The target is a recombinase from Gammaproteobacteria, or possibly a single domain of one. The site addressed here was a surface patch where helices meet exposed loops, and the starting design was an 85-residue minibinder.

Target sequence: MNKADKARFDALTDQGCIVCRLVLSVWTPPDIHHLRSGVGMGQRSGHERTIPLCHTHHQGQWGIHAMGTRAWEAHFGYSEERLLTITNALLRGEQCEA

Starting binder: MELLKKKIFKSDEFFFYHNTYQKSENTYLAELIIVPKSEEDKKKFELINGEPKKKITVEVSKEEDAQDAVLEEIFKFLIEYKKNQ

In silico complex, binder last:
Amino acid sequence: MNKADKARFDALTDQGCIVCRLVLSVWTPPDIHHLRSGVGMGQRSGHERTIPLCHTHHQGQWGIHAMGTRAWEAHFGYSEERLLTITNALLRGEQCEA
Amino acid sequence: MELLKKKIFKSDEFFFYHNTYQKSENTYLAELIIVPKSEEDKKKFELINGEPKKKITVEVSKEEDAQDAVLEEIFKFLIEYKKNQ
């Protein structure tokens, strides 16, 4: 993992779960989730296509892995792509101000 | 009861302490302790052991469900808090 990827993942960790942030305005410790949308069978997305998800929204019973992507997106009202866009916008804002 | 896990969640107004205990073989307790940060909010809380805080406990059948239960209680609490602002 190169220096830029580590910096991204550290920033995502500081950002907290993007769902908890948007839905609750609460910081929760996240895992790094690689987007599943837009990837072919047997592939995974690159390190730039990652969002921070806490256990509940990542692996838990309401998580994207347990529910499956389509059901999860319908349940929370956000697509993975929209969440990625918001995540990156927040990172750019934090990076510009620092 | 055996303490299995401790996590801290937070917002601008509160710390949320999440503790998970094993109550019995197939029963777990998800404990949420809400601690206000501002002096104004502290005045609105009951004192537990001399500290302004609120304690909520939820029983779940799987350890992995404990955080989900805590987040639901946080959501309900924050809705009510915002109504009273």

The binder approached from two sides. Its first two strands lay against a target loop running from V26 to P29, while its second helix faced target C20, L24 and T56. All structures and outcomes below were computed, with the effect of each swap inferred from the predicted quality of the interface, and nothing was measured. Every swap was made in the binder, on the best design so far.

## Mutant 1: S11Q and L71V

Binder S11, in a loop, only grazed target S25 and V26, while L71, in the second helix, rested against target C20 and T56. The predicted verdict on the pair was a severely impaired binder.

The mutant could not be placed reliably on the target, and both swaps were dropped. Valine is shorter than leucine and less suited to a helix, so it may have left a gap, but the larger glutamine could also have been responsible.

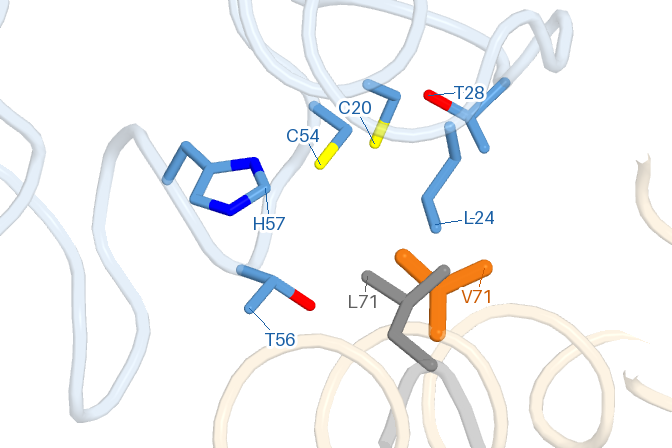
L71V near target C20, L24 and T56, with the old side chain in gray, the new one in orange and target residues in blue. Throughout, dashed lines are the polar contacts of just the one model drawn; some don't hold up in repeat predictions, and the text doesn't count them.

## Mutant 2: F9T and F16M

Binder F9, in the first strand, lay against target T28 and P29, and F16, in the second, against target V26. Carrying both swaps, the binder was predicted to bind far more weakly than the starting design.

No dependable complex emerged, and neither swap was kept. Removing both rings probably took away too much nonpolar surface beside the target loop, though their separate effects could not be told apart.

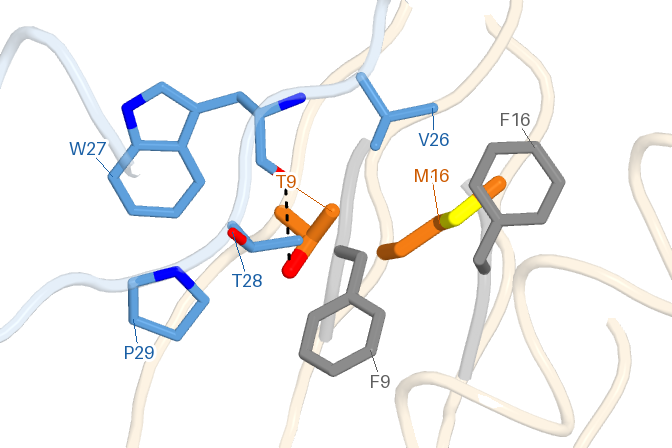
F9T and F16M beside target V26, W27, T28 and P29.

## Mutant 3: K7N

Binder K7, in the first strand, made only glancing contact with target H55. Swapping it for asparagine yielded a binder predicted to be equivalent to the starting design.

N7 brushed target P29 instead. The position appeared peripheral, with little depending on the lysine's length or charge. K7 was retained.

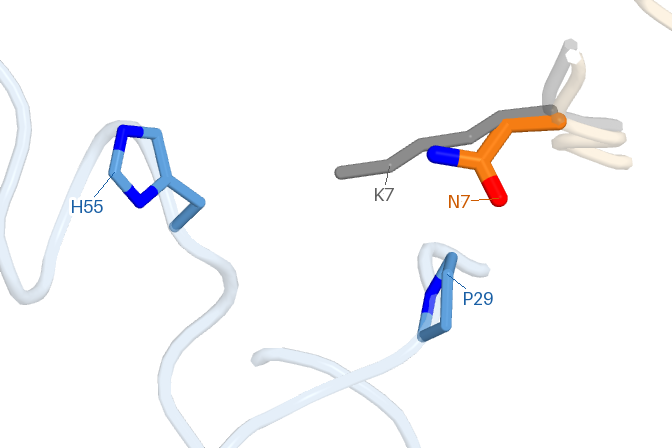
K7N with target P29 and H55.

## Mutant 4: D68N

Binder D68, in the second helix, hydrogen-bonded to target T56 and nestled against T56 and W62. Relative to the starting design, D68N was predicted to disfavor complex formation strongly.

The binder no longer had a well-defined position, and the swap was discarded. Asparagine is nearly the same size as aspartate but is neutral and replaces an accepting oxygen with a donor group. The site therefore seemed to depend on the carboxylate's charge or hydrogen-bonding pattern.

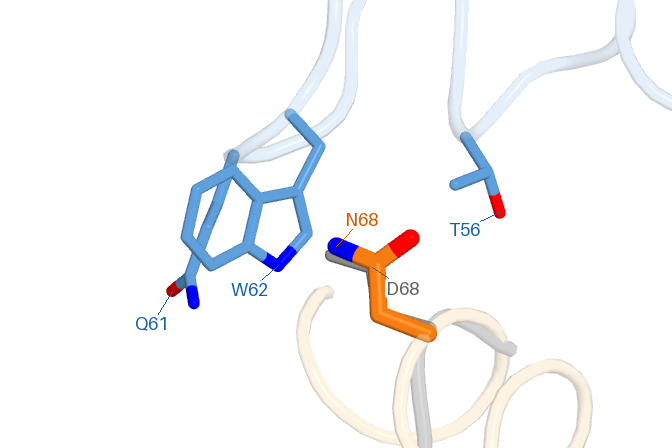
D68N, overlaid on the earlier design's pose, with target T56, Q61 and W62.

## Mutant 5: F9N

This swap changed only binder F9, the ring that covered target T28 and P29. The prediction placed it far below the starting design.

No convincing binding arrangement remained, so F9 stayed. A short, polar amide probably could not cover the threonine methyl group and proline ring, and asparagine is also a poor strand former. This suggested that F9T might have been enough to account for mutant 2.

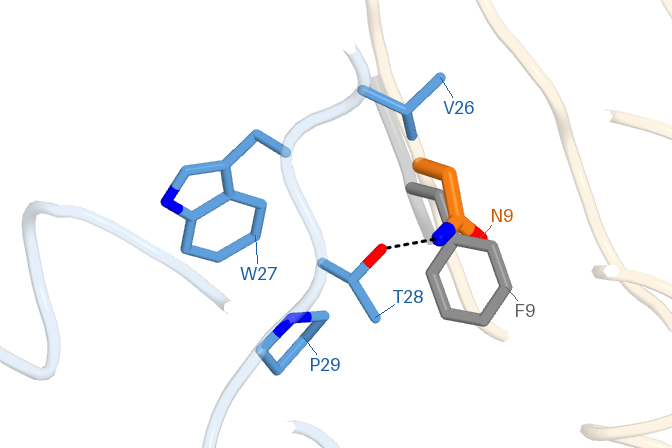
F9N against the target segment from V26 to P29.

## Mutant 6: Q67V and L78R

Both positions were in the binder's second helix, where Q67 hydrogen-bonded to target T56 and L78 lay just within reach of target L24 and V26. The computed verdict was a greatly weakened binder.

Its placement became uncertain, and the pair was rejected. Valine has no side-chain hydrogen bond to offer, and arginine would bring a charge close to nonpolar target residues. Either could have mattered.

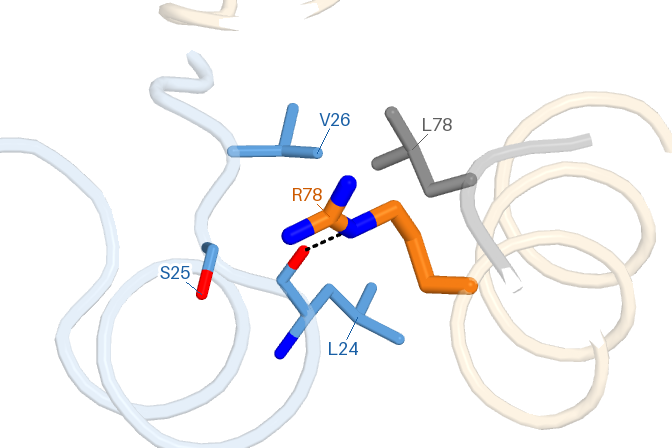
L78R near target L24, S25 and V26.

## Mutant 7: F9M

Here methionine replaced the binder phenylalanine that sat on target T28 and P29. Carrying F9M, the binder improved on the starting design in predicted binding, and it became the best design so far.

M9 kept the contact with T28 but not P29. Elsewhere, the backbone of binder E64 gained a hydrogen bond to target H55, and binder F16 lost its packing against V26. Unlike asparagine, methionine preserved a long nonpolar side chain, and its flexibility may have let the binder settle a little differently.

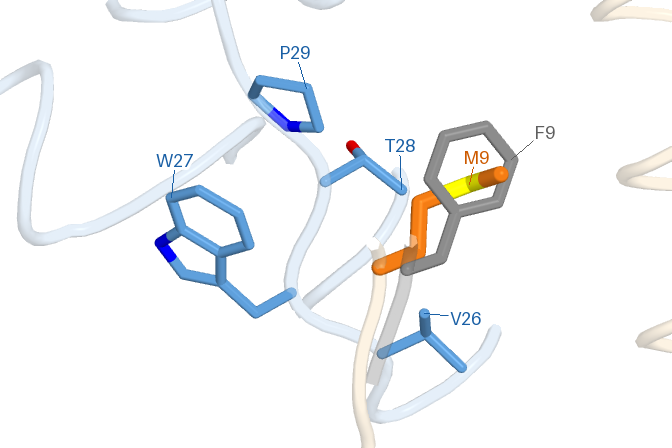
F9M alongside target V26, W27, T28 and P29.

## Mutant 8: I8L and K10Y

In the binder's first strand, I8 skimmed target W27 and P29, while K10 lay against W27 and shared a backbone-to-backbone hydrogen bond with it. Together the swaps yielded a predicted tighter binder, and both were carried forward with M9.

L8 remained marginal, Y10 preserved both interactions with W27, and binder F16 returned to V26. A tyrosine ring is a plausible partner for tryptophan, but the contacts changed little and the gain could not be assigned to either swap.

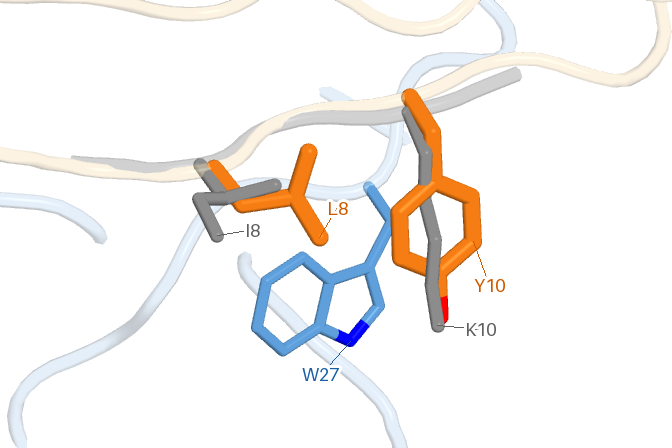
K10Y and I8L with target W27.

## Mutant 9: Y10L and E64F

Binder Y10 held target W27 through backbone bonding and packing, and E64, in the second helix, made its backbone hydrogen bond to target H55. Relative to the best design so far, the pair was predicted to hinder complex formation severely.

No trustworthy docking was found, and neither swap survived. Leucine may have fitted W27 poorly, or a bulky ring in place of the acid may have disturbed the approach to H55.

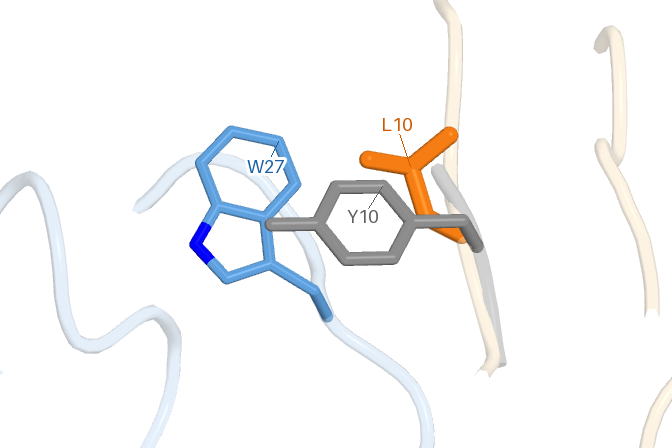
Y10L next to target W27.

## Mutant 10: S11R and D68L

Binder S11 lay at the fringe of target S25 and V26. D68 still bonded to and rested against target T56, and by now it also hydrogen-bonded to the backbone of target Q61. This mutant was predicted to fall well below the best design so far.

The complex was poorly defined, and the swaps were set aside. Leucine cannot make the aspartate's side-chain hydrogen bonds, which fitted the sensitivity seen with D68N, although arginine might also have crowded the target loop.

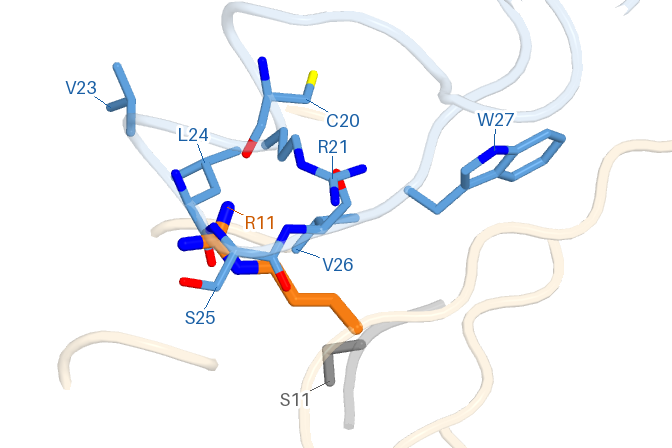
S11R, superimposed on the earlier design's pose, near target L24, S25, V26 and W27.

## Mutant 11: Y10L and D68E

These swaps altered binder Y10, the partner of target W27, and D68, which bridged target T56 and the Q61 backbone. The verdict was a large loss of predicted binding.

With no credible bound arrangement, the pair was dropped. Glutamate keeps the charge but carries it farther out, perhaps too far for the same bonds. Y10L had also been present in mutant 9, however, so this was not a clean test of length at position 68.

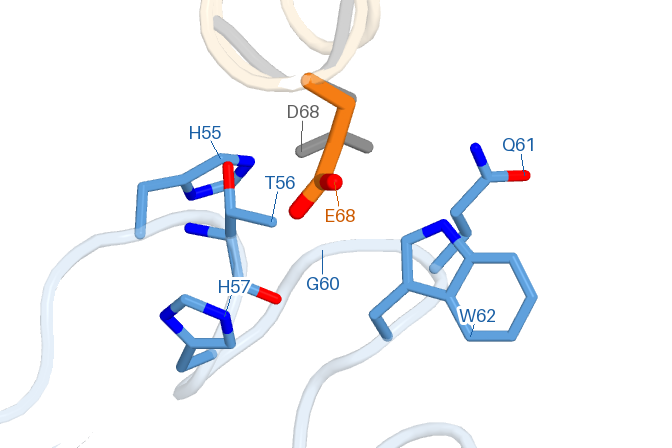
D68E, laid onto the earlier design's pose, among target H55, T56, Q61 and W62.

## Mutant 12: Y10F and E64D

These conservative swaps removed the hydroxyl from binder Y10, beside target W27, and shortened E64, whose backbone bonded to target H55. Carrying them, the binder was essentially unchanged in predicted binding and did not displace the best design so far.

F10 kept both interactions with W27, while D64 was only loosely in touch with H55. Neither the tyrosine hydroxyl nor that hydrogen bond appeared essential.

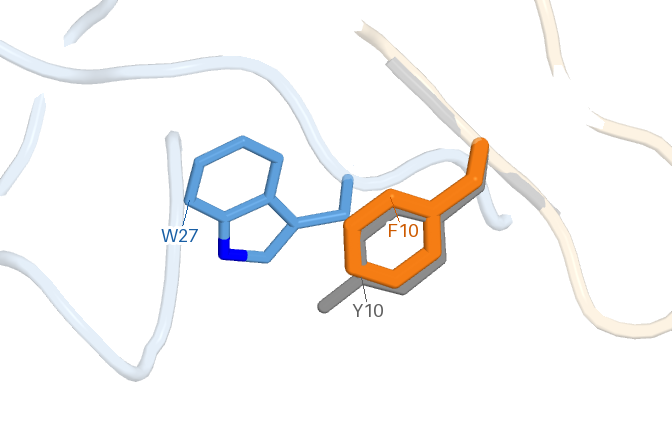
Y10F beside target W27.

## Mutant 13: Y10K and Q67E

This mutant restored lysine in place of binder Y10, against target W27, and put an acid in place of Q67, which hydrogen-bonded to target T56. It yielded a binder of about the same predicted strength as the best design so far, and it was not adopted.

K10 maintained the backbone bond and packing with W27. E67 gave up the T56 bond and leaned on H55, while binder K7, S11 and L71 gained packing against target P29, V26 and L24, respectively. A ring at position 10 thus seemed optional, though the new contacts may have masked a cost.

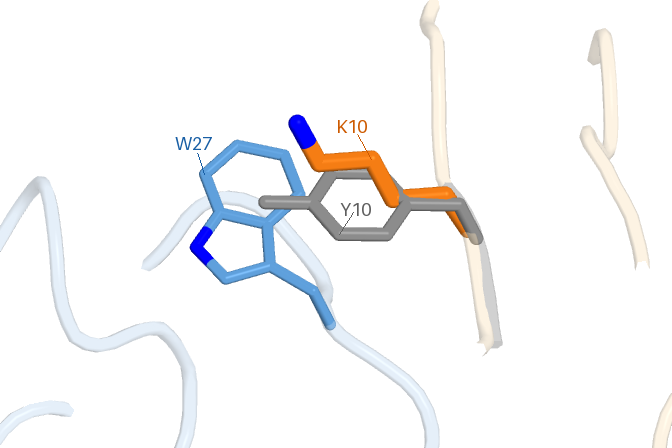
Y10K with target W27.

## Mutant 14: E64Y and D68Q

Binder E64 bonded through its backbone to target H55, and D68 bonded to target T56 and Q61. Relative to the best design so far, removing both acids was predicted to disfavor the complex, and the mutant was left behind.

Y64 scarcely reached H55. Q68 lay against T56 and W62 and hydrogen-bonded to W62, but lost the aspartate's bonds. The longer amide seemed to find an alternative arrangement, though the decline could have come from either swap.

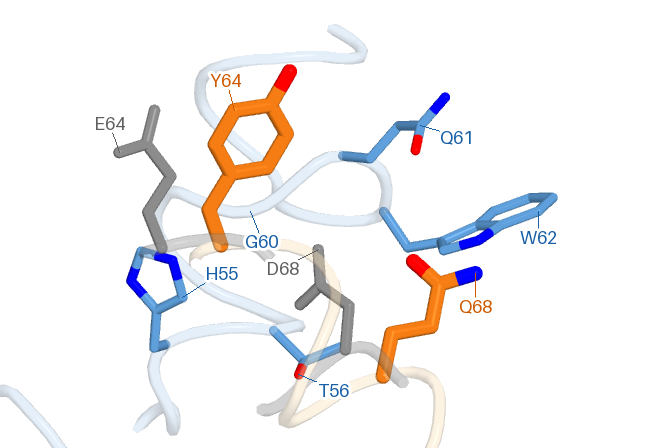
D68Q and E64Y near target H55, T56, Q61 and W62.

## Mutant 15: Q67H and F75I

Along the binder's second helix, Q67 hydrogen-bonded to target T56 and F75 pressed against target L24. The prediction put this mutant above the best design so far, and both swaps were carried forward.

H67 lost the hydrogen bond but lay across C54, H55 and T56, and I75 stayed on L24. Binder S11, D68 and L71 gained packing against target V26, Q61 and L24, respectively. The histidine's broad face and the smaller isoleucine may have let the helix sit more snugly, but neither was tested alone.

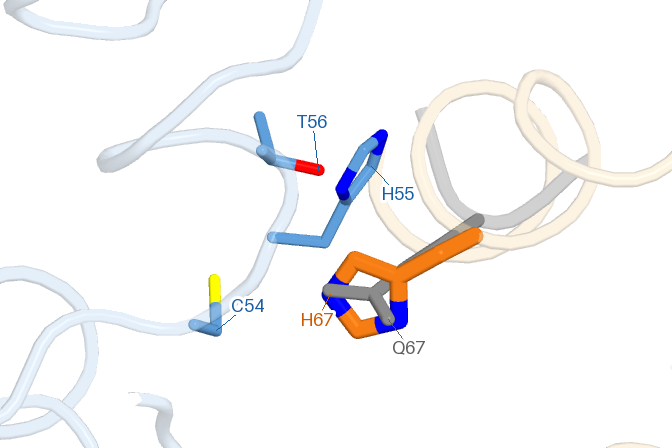
Q67H against target C54, H55 and T56.

## Mutant 16: F16G

Binder F16, in the second strand, rested on target V26, and this swap removed its side chain entirely. The modelled verdict was a drastically impaired binder.

The binder lost any reliable placement, and F16 was kept. Mutant 7 had improved while losing the V26 contact, so that contact alone was an unlikely explanation. Glycine may also have destabilized the strand or left a hole in the binder itself.

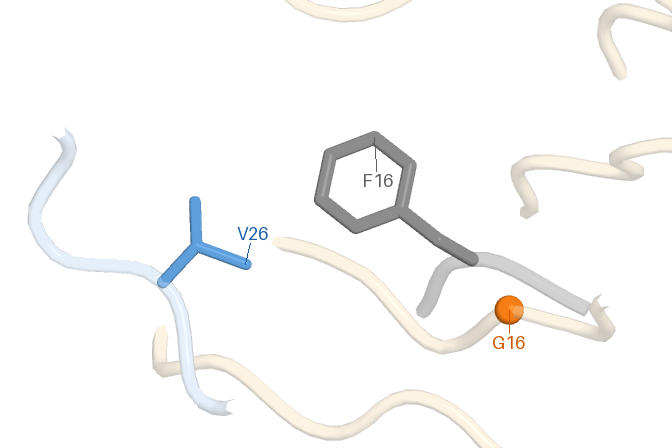
F16G, overlaid on the earlier design's pose, with target V26.

## Mutant 17: E64K and L71F

Binder E64 made its backbone bond to target H55, and L71 sat among target C20, L24 and T56. Carrying these swaps, the binder had weaker predicted binding than the best design so far, and neither was retained.

K64 had little contact with H55, while F71 kept the leucine's partners and added H57. Binder H67 gained a hydrogen bond to T56 but left C54, and D68 lost its packing against T56. The larger ring may have nudged the helix out of place, although the charge reversal could also have contributed.

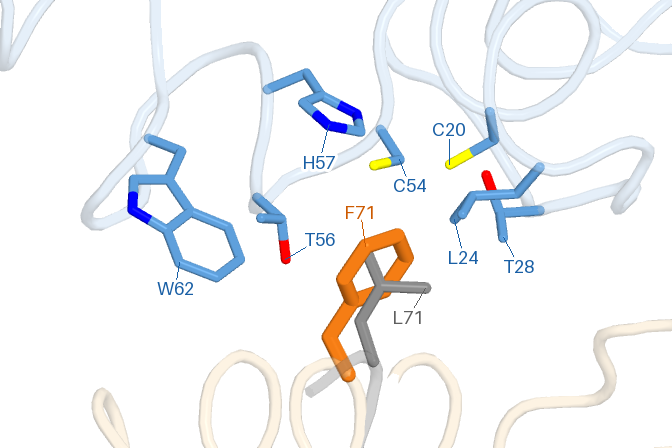
L71F among target C20, L24, T56 and H57.

## Mutant 18: M9R and I75N

Binder M9 covered target T28, and I75 covered target L24. Making both positions polar yielded a far looser predicted binder, so the earlier residues stayed.

R9 and N75 still met the same partners, but binder S11 and F16 came away from V26 and the E64 bond to H55 disappeared. Polar groups probably paid a price for giving up water at these largely nonpolar spots, with the share of each swap unknown.

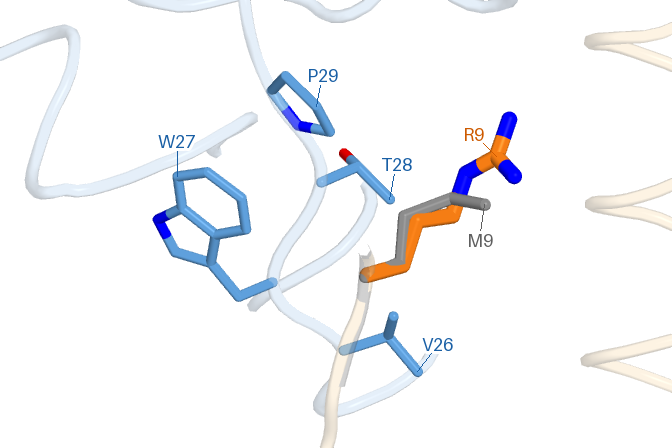
M9R beside target V26, W27, T28 and P29.

## Mutant 19: E64S and L78W

Binder E64 bonded through its backbone to target H55, while L78 only brushed target L24 and V26. Relative to the best design so far, the pair was predicted to disfavor binding heavily and was rejected.

S64 made slight contact with H55, and W78 hardly touched L24. These contacts did not explain so large a drop, since mutant 12 had lost the same hydrogen bond without apparent cost.

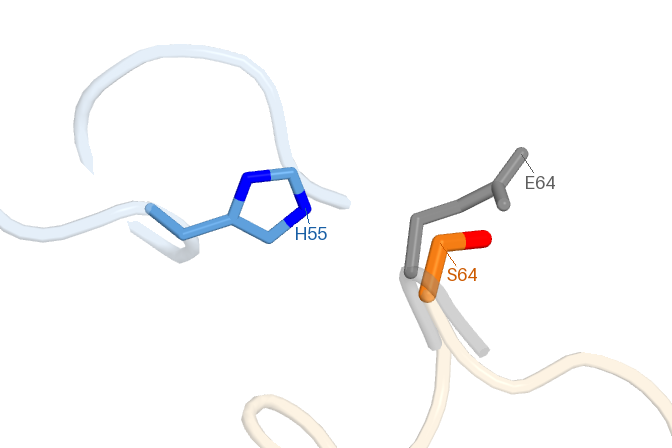
E64S near target H55.

## The best design and what the target favored

The best design overall was mutant 15, which carried I8L, F9M, K10Y, Q67H and F75I. Its interface was modelled with confidence, and its predicted binding was far better than that of the starting design.

Final binder: MELLKKKLMYSDEFFFYHNTYQKSENTYLAELIIVPKSEEDKKKFELINGEPKKKITVEVSKEEDAHDAVLEEIIKFLIEYKKNQ

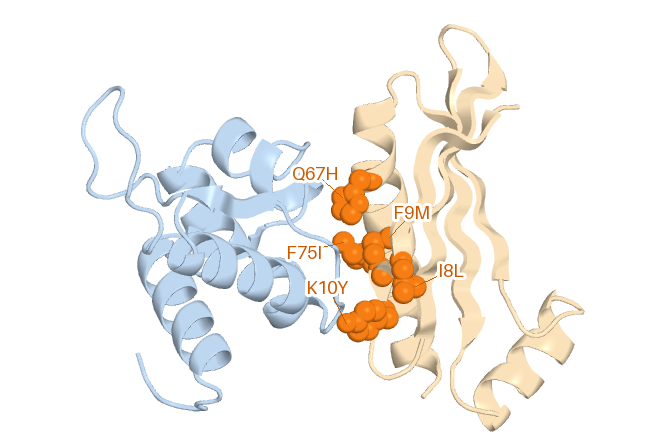
The whole final complex, with the target in pale blue, the binder in pale orange and side chains that differ from the start as orange spheres.

Along the target loop, the predictions favored a sizeable nonpolar residue at binder position 9 against target T28, with methionine ahead of phenylalanine. Position 10 paired its backbone with target W27 and accepted tyrosine, phenylalanine or lysine. Binder S11 and F16 met target V26, and F16 may also have supported the fold.

On the helical face, the predictions favored aspartate at binder position 68, bonding to target T56 and the Q61 backbone. The best combination added H67 across target C54, H55 and T56, with the medium-sized aliphatic L71 and I75 covering target C20 and L24. Position 64, beside target H55, held up only with an acid, although every swap there came with another.

The clearest things to avoid, as predicted from single swaps, were asparagine at binder position 9 or 68 and glycine at 16. Paired swaps gave less certain warnings against leucine at 10, larger residues at 11 or 78, a change of size at 71, valine at 67 and a polar side chain at 75.